Swapping side chains in an antibody Fv against human PPT2

PPT2 is a human lysosomal thioesterase. The site in question was a mostly helical patch with adjoining loops, where aromatic and aliphatic side chains lay among charged and polar ones.

Target sequence: SYKPVIVVHGLFDSSYSFRHLLEYINETHPGTVVTVLDLFDGRESLRPLWEQVQGFREAVVPIMAKAPQGVHLICYSQGGLVCRALLSVMDDHNVDSFISLSSPQMGQYGDTDYLKWLFPTSMRSNLYRICYSPWGQEFSICNYWHDPHHDDLYLNASSFLALINGERDHPNATVWRKNFLRVGHLVLIGGPDDGVITPWQSSFFGFYDANETVLEMEEQLVYLRDSFGLKTLLARGAIVRCPMAGISHTAWHSNRTLYETCIEPWLS

Starting Fv: VH: QVQLVQSGAEVKKPGSSVKVSCKASGGTFSSYAISWVRQAPGQGLEYLGYIIPIFGTANYNEKFKGRVTITADKSTSTAYMELSSLRSEDTAVYYCARVDYDEFGSYGMDVWGQGTMVTVSS VL: DVVMTQSPLSLPVTLGQPASISCRSSQSLVYSDGNTYLNWFQQRPGQSPRRLIYKVSDRDSGVPDRFSGSGSGTDFTLKISRVEAEDVGVYYCMQGYHWPYTFGQGTKLEIK

The two are predicted to dock like this:
């Protein structure tokens, strides 16, 4: 039988959004137990990411305990950051495939179509004033906001992303790296027409330099220093990159071609 | 110059709700956080929560979990605090205050409203 | 919750003399950005609180230079070099780092 699949949703999202993905899994992997975690829905997805990690940890423990041969994670958008932190803090996880579905893994720097109703245009240059403070870090968006023009503020004020990336010293960094490296495969999915994740290469651990030029994963200090295990995973052949054009942010979990190409092969 | 003007005093019965408004003028409403703080007669200050209007959501003091709702209307530059299931110990002056931001972070409430007295009596 | 403890709670002062108010936090108020999130507020009788000092020692706009703040980590002091009649009121320290943000009990300053 197939390993169970755990699905973690993104910002302003809920379990209903994954109905097509569930349908695809049932068709290609009949009998697979799929659990879409129904926590931190809607506005609750703005809660601090560490709070979300703790809540999701509590939910996944019994699922993993019932599946000693392993589980798979499919983690969408903001949910991909929750899952990566989860894999770092759990010394007893049994995740084989961690499937990161258009997630801002190196951060976010954009007033995107998806969030324009929250942000008038051109707010991205000013969000650092709000986000890089204790008051702003109480909201999930600020936990992974990454202003390339204020990198010193990001490095010093981020309560989440700079820590799980190993960009700021933390006493648990070595343990977090060890735990994350227990994953079987890291499957990175995203594309240029996403419209929300900015830069879209953040889904592949790429990000802007100070001139807003995208540096790819292998050019990032966190990769070169192997801060949380990316270099080790790549050398092991465990990183799968699956870019796909023509998919908007809200369509990643409802596109059959995307599922068949990028997700299905990893659901053993 | 930024000003915060609050709605008028309220007298309420136990078990009811109150909704206090806080209208901002001057400055850019969506660029600030709005805090709510109360002060019972002869007592100190107690923090209820704050909203960052650009995110459209609030952070609440768990002490008031389930009873307080903080919202903002960007079109009218007005924040609201609603306290439900009122008890006599909720009798207090309720203040709104703007949270100042600079390039080195948020440092607390630089502009305060005039306060709204809420009296809860049977 | 972080407890903010002020001393003294009542402070009678002779007009023109100095005053000093202590505030202690149960946890460090130094954030990873290097800033210390400690503020001081003044509440005159019948009025709303007014911010005097932020970041331990930075005076707010329009606050007279006779007010000064100092301290580090967990121990902080507000000083008034020469007390004037308009300084009568209650003074509060507040921490703005550890949610929920909390105030000291207040120090009532009176003219003898």
């Amino acid at each position: 039988s197939y390993k169970p699949v755990i699905v973690v949703h993104g910002l302003f999202d809920s379990s209903y959004s994954f109905r097509h993905l569930l349908e695809y899994i049932n068709e290609t992997h009949p009998g697979t137990v799929v659990t879409v975690l129904d926590l931190f829905d809607g506005r609750e997805s703005l809660r601090p990411l560490w709070e979300q990690v703790q809540g999701f940890r509590e939910a996944v423990v019994p699922i993993m305990a019932k599946a000693p041969q392993g589980v798979h994670l499919i983690c969408y958008s903001q949910g991909g950051l929750v899952c990566r932190a989860l894999l770092s803090v759990m010394d007893d996880h049994n995740v084989d495939s961690f499937i990161s579905l258009s997630s801002p893994q190196m951060g976010q720097y954009g007033d995107t179509d998806y969030l324009k109703w929250l942000f008038p245009t051109s707010m991205r240059s000013n969000l650092y004033r709000i986000c890089y403070s204790p008051w702003g870090q109480e909201f999930s968006i600020c936990n992974y906001w990454h202003d390339p023009h204020h990198d010193d503020l990001y490095l010093n004020a981020s309560s989440f992303l700079a820590l799980i990336n190993g960009e700021r010293d933390h006493p648990n960094a070595t343990v977090w790296r060890k735990n994350f490296l227990r994953v079987g495969h890291l499957v990175l999915i995203g594309g240029p027409d996403d419209g929300v994740i900015t830069p879209w290469q953040s889904s592949f651990f790429g990000f802007y330099d100070a001139n807003e030029t995208v540096l790819e994963m292998e050019e990032q200090l966190v990769y070169l220093r192997d801060s949380f295990g990316l270099k080790t995973l790549l050398a092991r052949g465990a990183i799968v990159r699956c870019p796909m054009a023509g998919i908007s942010h809200t369509a990643w979990h409802s596109n059959r071609t995307l599922y068949e190409t990028c997700i299905e092969p990893w659901l053993s | 110059q930024v000003q915060l003007v609050q709605s008028g005093a309220e007298v309420k019965k136990p078990g009811s709700s109150v909704k206090v408004s806080c209208k901002a003028s001057g400055g850019t409403f969506s660029s600030y956080a709005i805090s709510w703080v109360r002060q019972a007669p002869g007592q100190g200050l107690e923090y209820l929560g704050y909203i960052i209007p650009i995110f459209g959501t609030a952070n609440y003091n768990e002490k008031f979990k389930g009873r307080v709702t903080i919202t903002a209307d960007k079109s009218t530059s007005t924040a609201y605090m609603e306290l439900s299931s009122l008890r006599s110990e909720d009798t207090a002056v309720y203040y709104c205050a703007r949270v100042d931001y600079d390039e080195f972070g948020s440092y607390g409430m630089d502009v305060w409203g005039q306060g709204t007295m809420v009296t809860v009596s049977s | 919750d972080v407890v903010m403890t002020q001393s003294p709670l009542s402070l009678p002062v002779t007009l023109g003399q100095p005053a000093s108010i202590s505030c202690r936090s149960s946890q460090s108020l130094v954030y990873s950005d290097g800033n210390t999130y400690l503020n001081w507020f003044q509440q005159r009788p019948g009025q709303s609180p007014r911010r005097l000092i932020y970041k331990v020692s930075d005076r707010d706009s329009g606050v007279p230079d006779r007010f000064s703040g100092s301290g580090s980590g967990t121990d902080f002091t507000l000083k008034i070099s020469r007390v004037e009649a308009e300084d009568v009121g209650v003074y509060y320290c507040m921490q703005g780092y550890h949610w929920p943000y909390t105030f000291g009990q207040g120090t009532k300053l009176e003219i003898k």

All structures were modelled, and each verdict on binding came from computation, not measurement. Numbering runs sequentially along each chain, with no antibody scheme. Binder residues carry VH or VL, and the others belong to PPT2. Each round was built on the best design so far, the working design, and compared with it.

1. VH E103Y with VL Y97T versus the starting Fv: a large predicted advantage to the starting Fv. VH Glu103 in CDR-H3 had grazed Tyr128, Arg129 and Leu153, while VL Tyr97 in CDR-L3 had brushed Pro134. The variant could not be placed reliably on the target, so there were no trustworthy new contacts to read. Replacing an acid near Arg129 with a bulky ring may have hurt, but this round could not separate the swaps. Both were dropped.

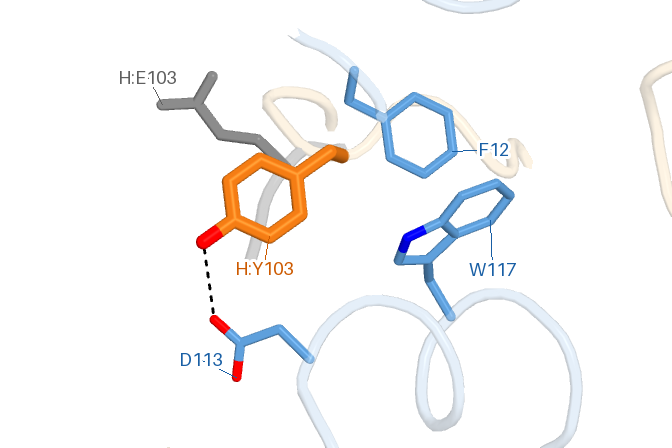
VH E103Y, with the old binder laid onto the new pose, showing the old side chain in gray, the new one in orange and PPT2 Phe12, Asp113 and Trp117 in blue. These views use one predicted model apiece and draw its polar contacts as dashes; the discussion ignores those that don't recur across predictions.

2. As a variant of the working design, VH G105S with VL Y97T was predicted to bind about equally well. VH position 105 in CDR-H3 made no lasting contact as glycine or serine, and VL Thr97 brushed Pro134 as the tyrosine had. Since the threonine was tolerated here, VH E103Y became the likelier culprit in round 1. The working design stayed as it was.

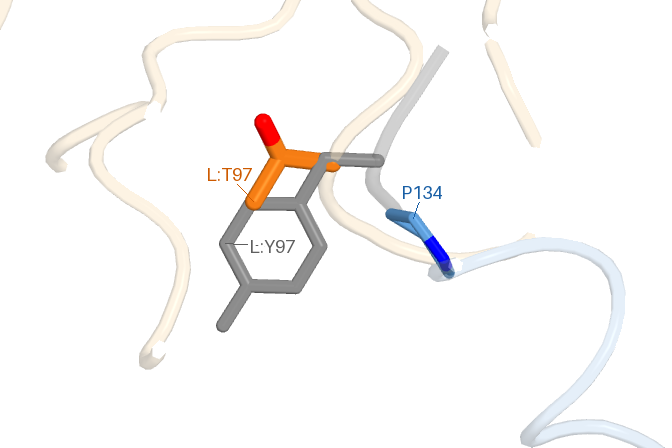
VL Y97T beside PPT2 Pro134.

3. The variant with VH G108P and VL Y31W, G34S and Y101R, modelled on PPT2, was seemingly a stronger binder. In CDR-L1, VL Tyr31 had rested on Pro134 and Ala157 and hydrogen bonded to the latter's backbone. The larger tryptophan gave up that bond but covered Tyr132, Ser133 and Gln137 as well. In CDR-L3, VL Arg101 kept the tyrosine's contact with Trp135 and added a salt bridge to Glu138, a double role suited to a long side chain with a charged tip. VH Pro108 in CDR-H3 pressed against Trp135, which the glycine had hardly reached, while VL position 34 stayed out of contact. Elsewhere, VH Tyr50 gained a hydrogen bond to Glu138, and VL Asp33 lost its backbone bond to Asn156. Broader packing and charge pairing were plausible causes, though no swap was isolated. All four were carried forward.

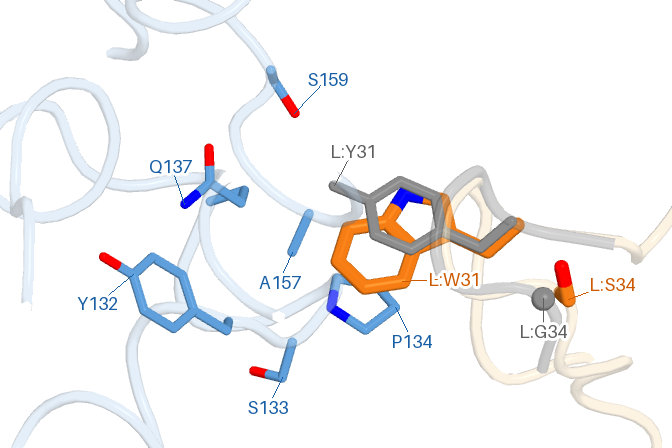
VL Y31W and G34S with PPT2 Tyr132, Ser133, Pro134, Gln137 and Ala157.

4. I'd call VH S31N neutral for predicted binding. Serine and asparagine alike only skimmed Met123 and Ile130 from CDR-H1, and neither polar side chain had much to offer those hydrophobic neighbours. VH Asn59 picked up a hydrogen bond to Glu138 and VH Glu103 settled against Tyr128, without evident benefit. The swap was not kept.

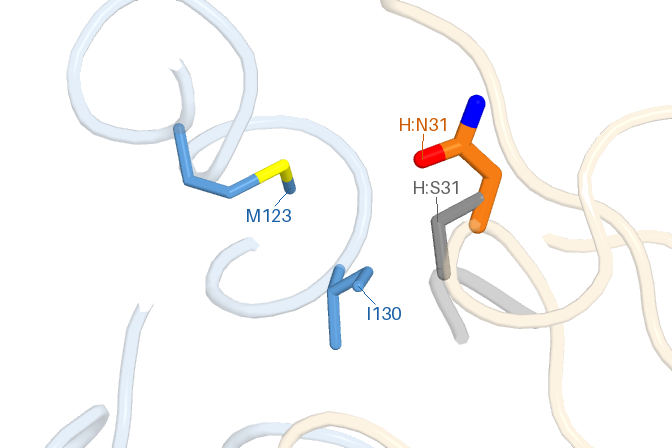
VH S31N near PPT2 Met123 and Ile130.

5. VL S32R, applied to the working design, yielded an equivalent binder in the model. The CDR-L1 serine had hydrogen bonded to the backbone of Asn156. Arginine bonded to the backbones of Asn156 and Ala157 and lay against both residues and Ser159, but it also brought its positive charge close to Arg168. Repulsion may have cancelled the value of the extra contacts. The serine stayed.

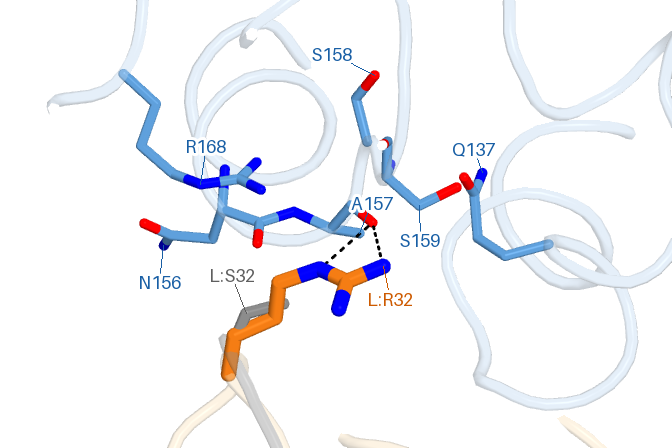
VL S32R with PPT2 Asn156, Ala157, Ser159 and Arg168.

6. When VL D33T was introduced, what we saw was looser predicted binding. The CDR-L1 aspartate had only brushed Asn156, and threonine held no steady contact. Nearby, VL Trp31 lost Gln137, and contacts shifted around VH Ile54 and VH Phe55. A beta-branched residue may have disturbed the loop's shape, since the direct loss looked too small to explain the result. The aspartate was retained.

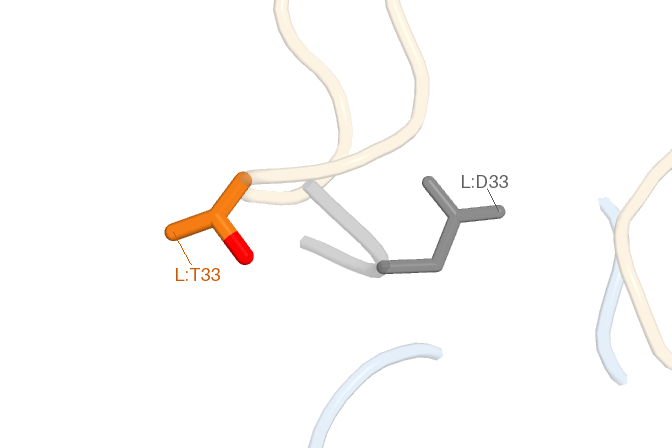
VL D33T, with the old binder laid onto the new pose and no PPT2 residue close enough to draw.

7. VH Y101F with VL S32R and K55E versus the working design: predicted advantage to the variant. VH Phe101 in CDR-H3 lay against Arg129, Ile130, Ser133 and Trp135 just as the tyrosine had, so those contacts did not need the hydroxyl. VL Arg32 repeated its round 5 contacts, still close to Arg168, and VL position 55 in CDR-L2 stayed off the target with either charge. VH Ser106 gained a hydrogen bond to Trp135 and VH Asn59 one to Glu138, while VH Phe55 lost Phe119. Because VL S32R alone had tied, the gain presumably required at least one of its companions. All three joined the working design.

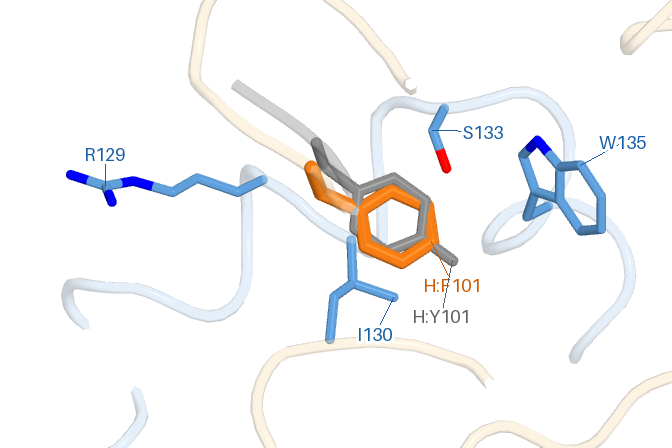
VH Y101F among PPT2 Arg129, Ile130, Ser133 and Trp135.

8. As a variant of the working design, VH G27Y was computed to be a weaker binder. Neither residue made steady contact from this CDR-H1 position. Further off, VH Asn59 traded its bond to Glu138 for packing against Phe139, and the backbones of VH Phe55 and VH Gly56 bonded to Tyr114. The effect was presumably indirect, and these contacts did not clearly explain it. The swap was discarded.

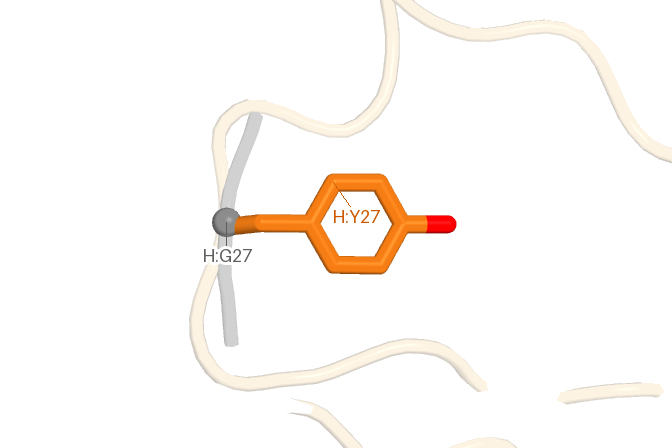
VH G27Y, with no PPT2 residue near enough to show.

9. Modelled in complex with PPT2, the variant with VH G56E, VH T57A and VL G96S seemed no different as a binder. In CDR-H2, VH Glu56 turned a glancing contact with Arg43 into a backbone hydrogen bond, while the shorter VH Ala57 kept Phe139 but let go of Leu46. In CDR-L3, VL Ser96 lost the glycine's backbone bond to Trp135 and only grazed that residue and Pro134. Neighbouring hydrophobic contacts were reshuffled too, so gains and losses may have balanced. Nothing was carried forward.

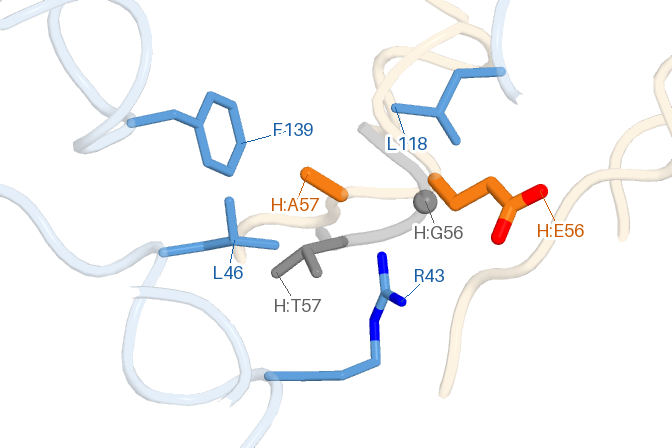
VH T57A and G56E with PPT2 Arg43, Leu46, Leu118 and Phe139.

10. I'd call VH G27Y with VL S34G, E55K and G96S a slight loser for predicted binding. The first three positions had no steady target contact before or after, and VL Ser96 again gave up the bond to Trp135. Hydrogen bonds from VH Asn59 to Glu138 and from VL Arg32 to Asn156 also disappeared. That thinner polar network might have mattered, but no single swap could be blamed. The set was dropped.

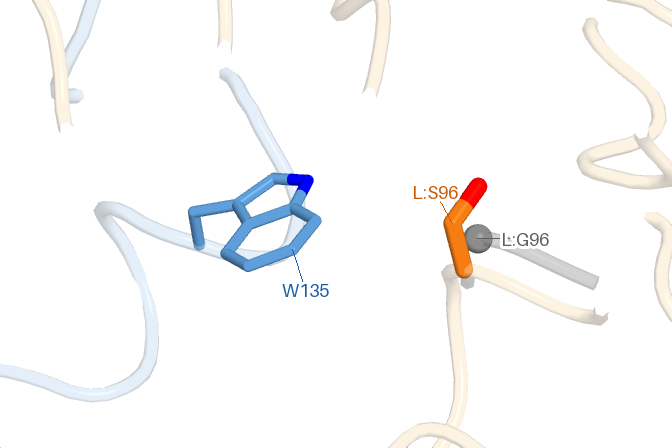
VL G96S beside PPT2 Trp135.

11. VH G27Y and G56E with VL S34G, G96S and Y97T, applied together, yielded a binder predicted to match the working design. VH Glu56 now made both a backbone bond and a salt bridge to Arg43 and leaned on Phe119. VL Ser96 packed against Trp135 in place of the glycine's bond, VL Thr97 only brushed Pro134, and the other two positions stayed clear. The VH Asn59 and VL Arg32 bonds lost in round 10 were lost again. The salt bridge may have compensated, though it was not tested alone. The working design stood.

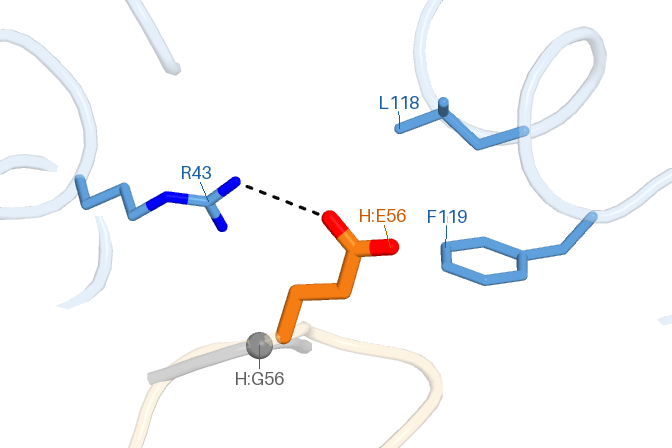
VH G56E with PPT2 Arg43, Leu118 and Phe119.

12. When VH T57A, VH F104Y and VL G96S went in, what we saw was slightly tighter predicted binding. VH Ala57 again kept Phe139 and released Leu46, VL Ser96 lost the bond to Trp135, and VH Phe55 came off Phe139. VH position 104 in CDR-H3 made no steady contact with either ring. Such losses could not account for a gain. The tie in round 9 hinted at VH F104Y, but that variant also carried VH G56E, which muddied the comparison. All three swaps were kept.

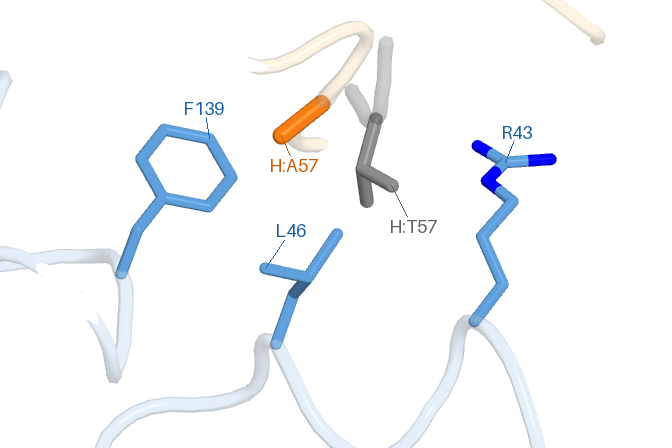
VH T57A with PPT2 Arg43, Leu46 and Phe139.

13. VH F101I versus the working design: predicted advantage to the working design. Phenylalanine had spanned Arg129, Ile130, Ser133 and Trp135, whereas isoleucine reached only Trp135. VH Ile54 also lost Phe119 and Met123, although other binder residues picked them up. Since tyrosine had covered the same surface as phenylalanine, I inferred that this spot needed the reach and flat face of a ring, beyond mere hydrophobicity. The phenylalanine stayed.

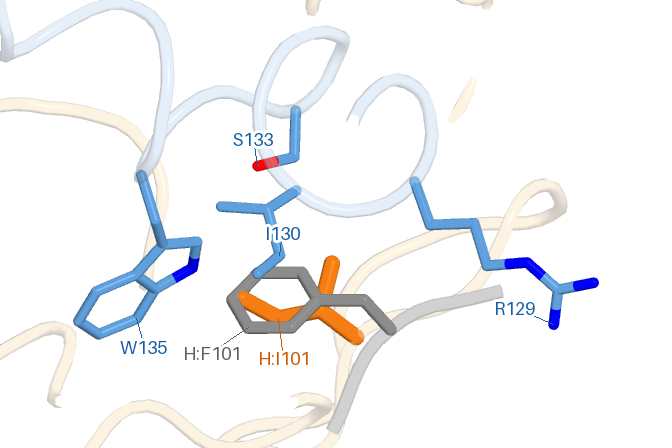
VH F101I among PPT2 Arg129, Ile130, Ser133 and Trp135.

14. As a variant of the working design, VH G27Y with VL E55K and Y97T was predicted to be equally effective. The first two positions remained off the target, and VL Thr97 kept a faint touch on Pro134 while losing one on Glu138. VL Ser96 gained packing against Trp135, VH Ser30 lost Phe119, and VL Arg32 lost its bond to Asn156. The cost of VH G27Y in round 8 thus seemed to depend on context. None of these swaps was adopted.

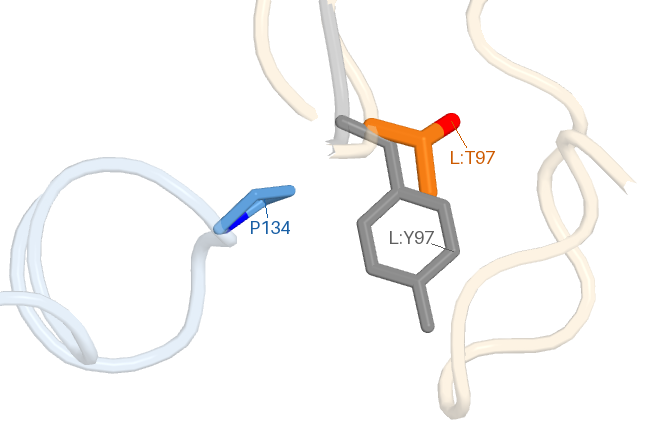
VL Y97T next to PPT2 Pro134.

The best design overall came from round 12. It carried VH T57A, Y101F, F104Y and G108P, with VL Y31W, S32R, G34S, K55E, G96S and Y101R. It was predicted to bind far better than the starting Fv, with a confidently modelled interface.

Final Fv: VH: QVQLVQSGAEVKKPGSSVKVSCKASGGTFSSYAISWVRQAPGQGLEYLGYIIPIFGAANYNEKFKGRVTITADKSTSTAYMELSSLRSEDTAVYYCARVDFDEYGSYPMDVWGQGTMVTVSS VL: DVVMTQSPLSLPVTLGQPASISCRSSQSLVWRDSNTYLNWFQQRPGQSPRRLIYEVSDRDSGVPDRFSGSGSGTDFTLKISRVEAEDVGVYYCMQSYHWPRTFGQGTKLEIK

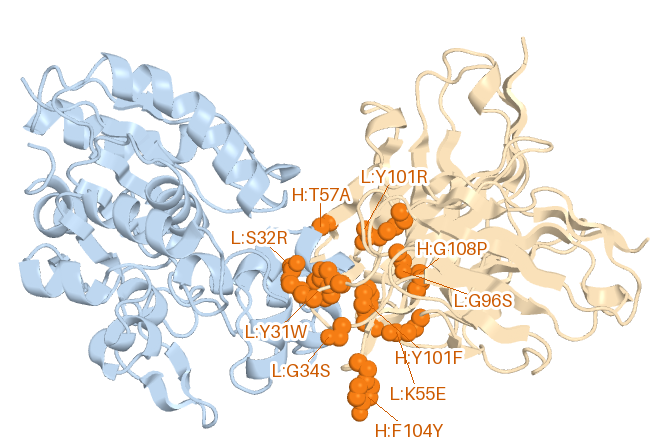
The whole final complex, with PPT2 in pale blue, the Fv in pale orange and the side chains that differ from the start as orange spheres.

So what did PPT2 want? The predictions favored enclosing Trp135, using VH Tyr47, VH Tyr50, VH Val99 and an aromatic ring at VH 101, plus a hydrogen bond from VH Ser106. Hydrophobic CDR-H2 residues, VH Ile52, VH Ile54 and VH Phe55, covered the patch formed by Phe119, Met123, Leu127, Ile130, Phe139 and Ile141. A broad ring at VL 31 over Pro134 and an arginine at VL 101 paired with Glu138 were favored too, though only as part of a group of swaps. VL Arg32 held the backbone of Asn156 and Ala157 but brought no predicted gain alone.

The predictions argued against isoleucine at VH 101, threonine at VL 33 and, probably, tyrosine in place of VH Glu103. Tyrosine at VH 27 hurt on its own and never appeared in an improved variant, so even positions with little or no target contact deserved care.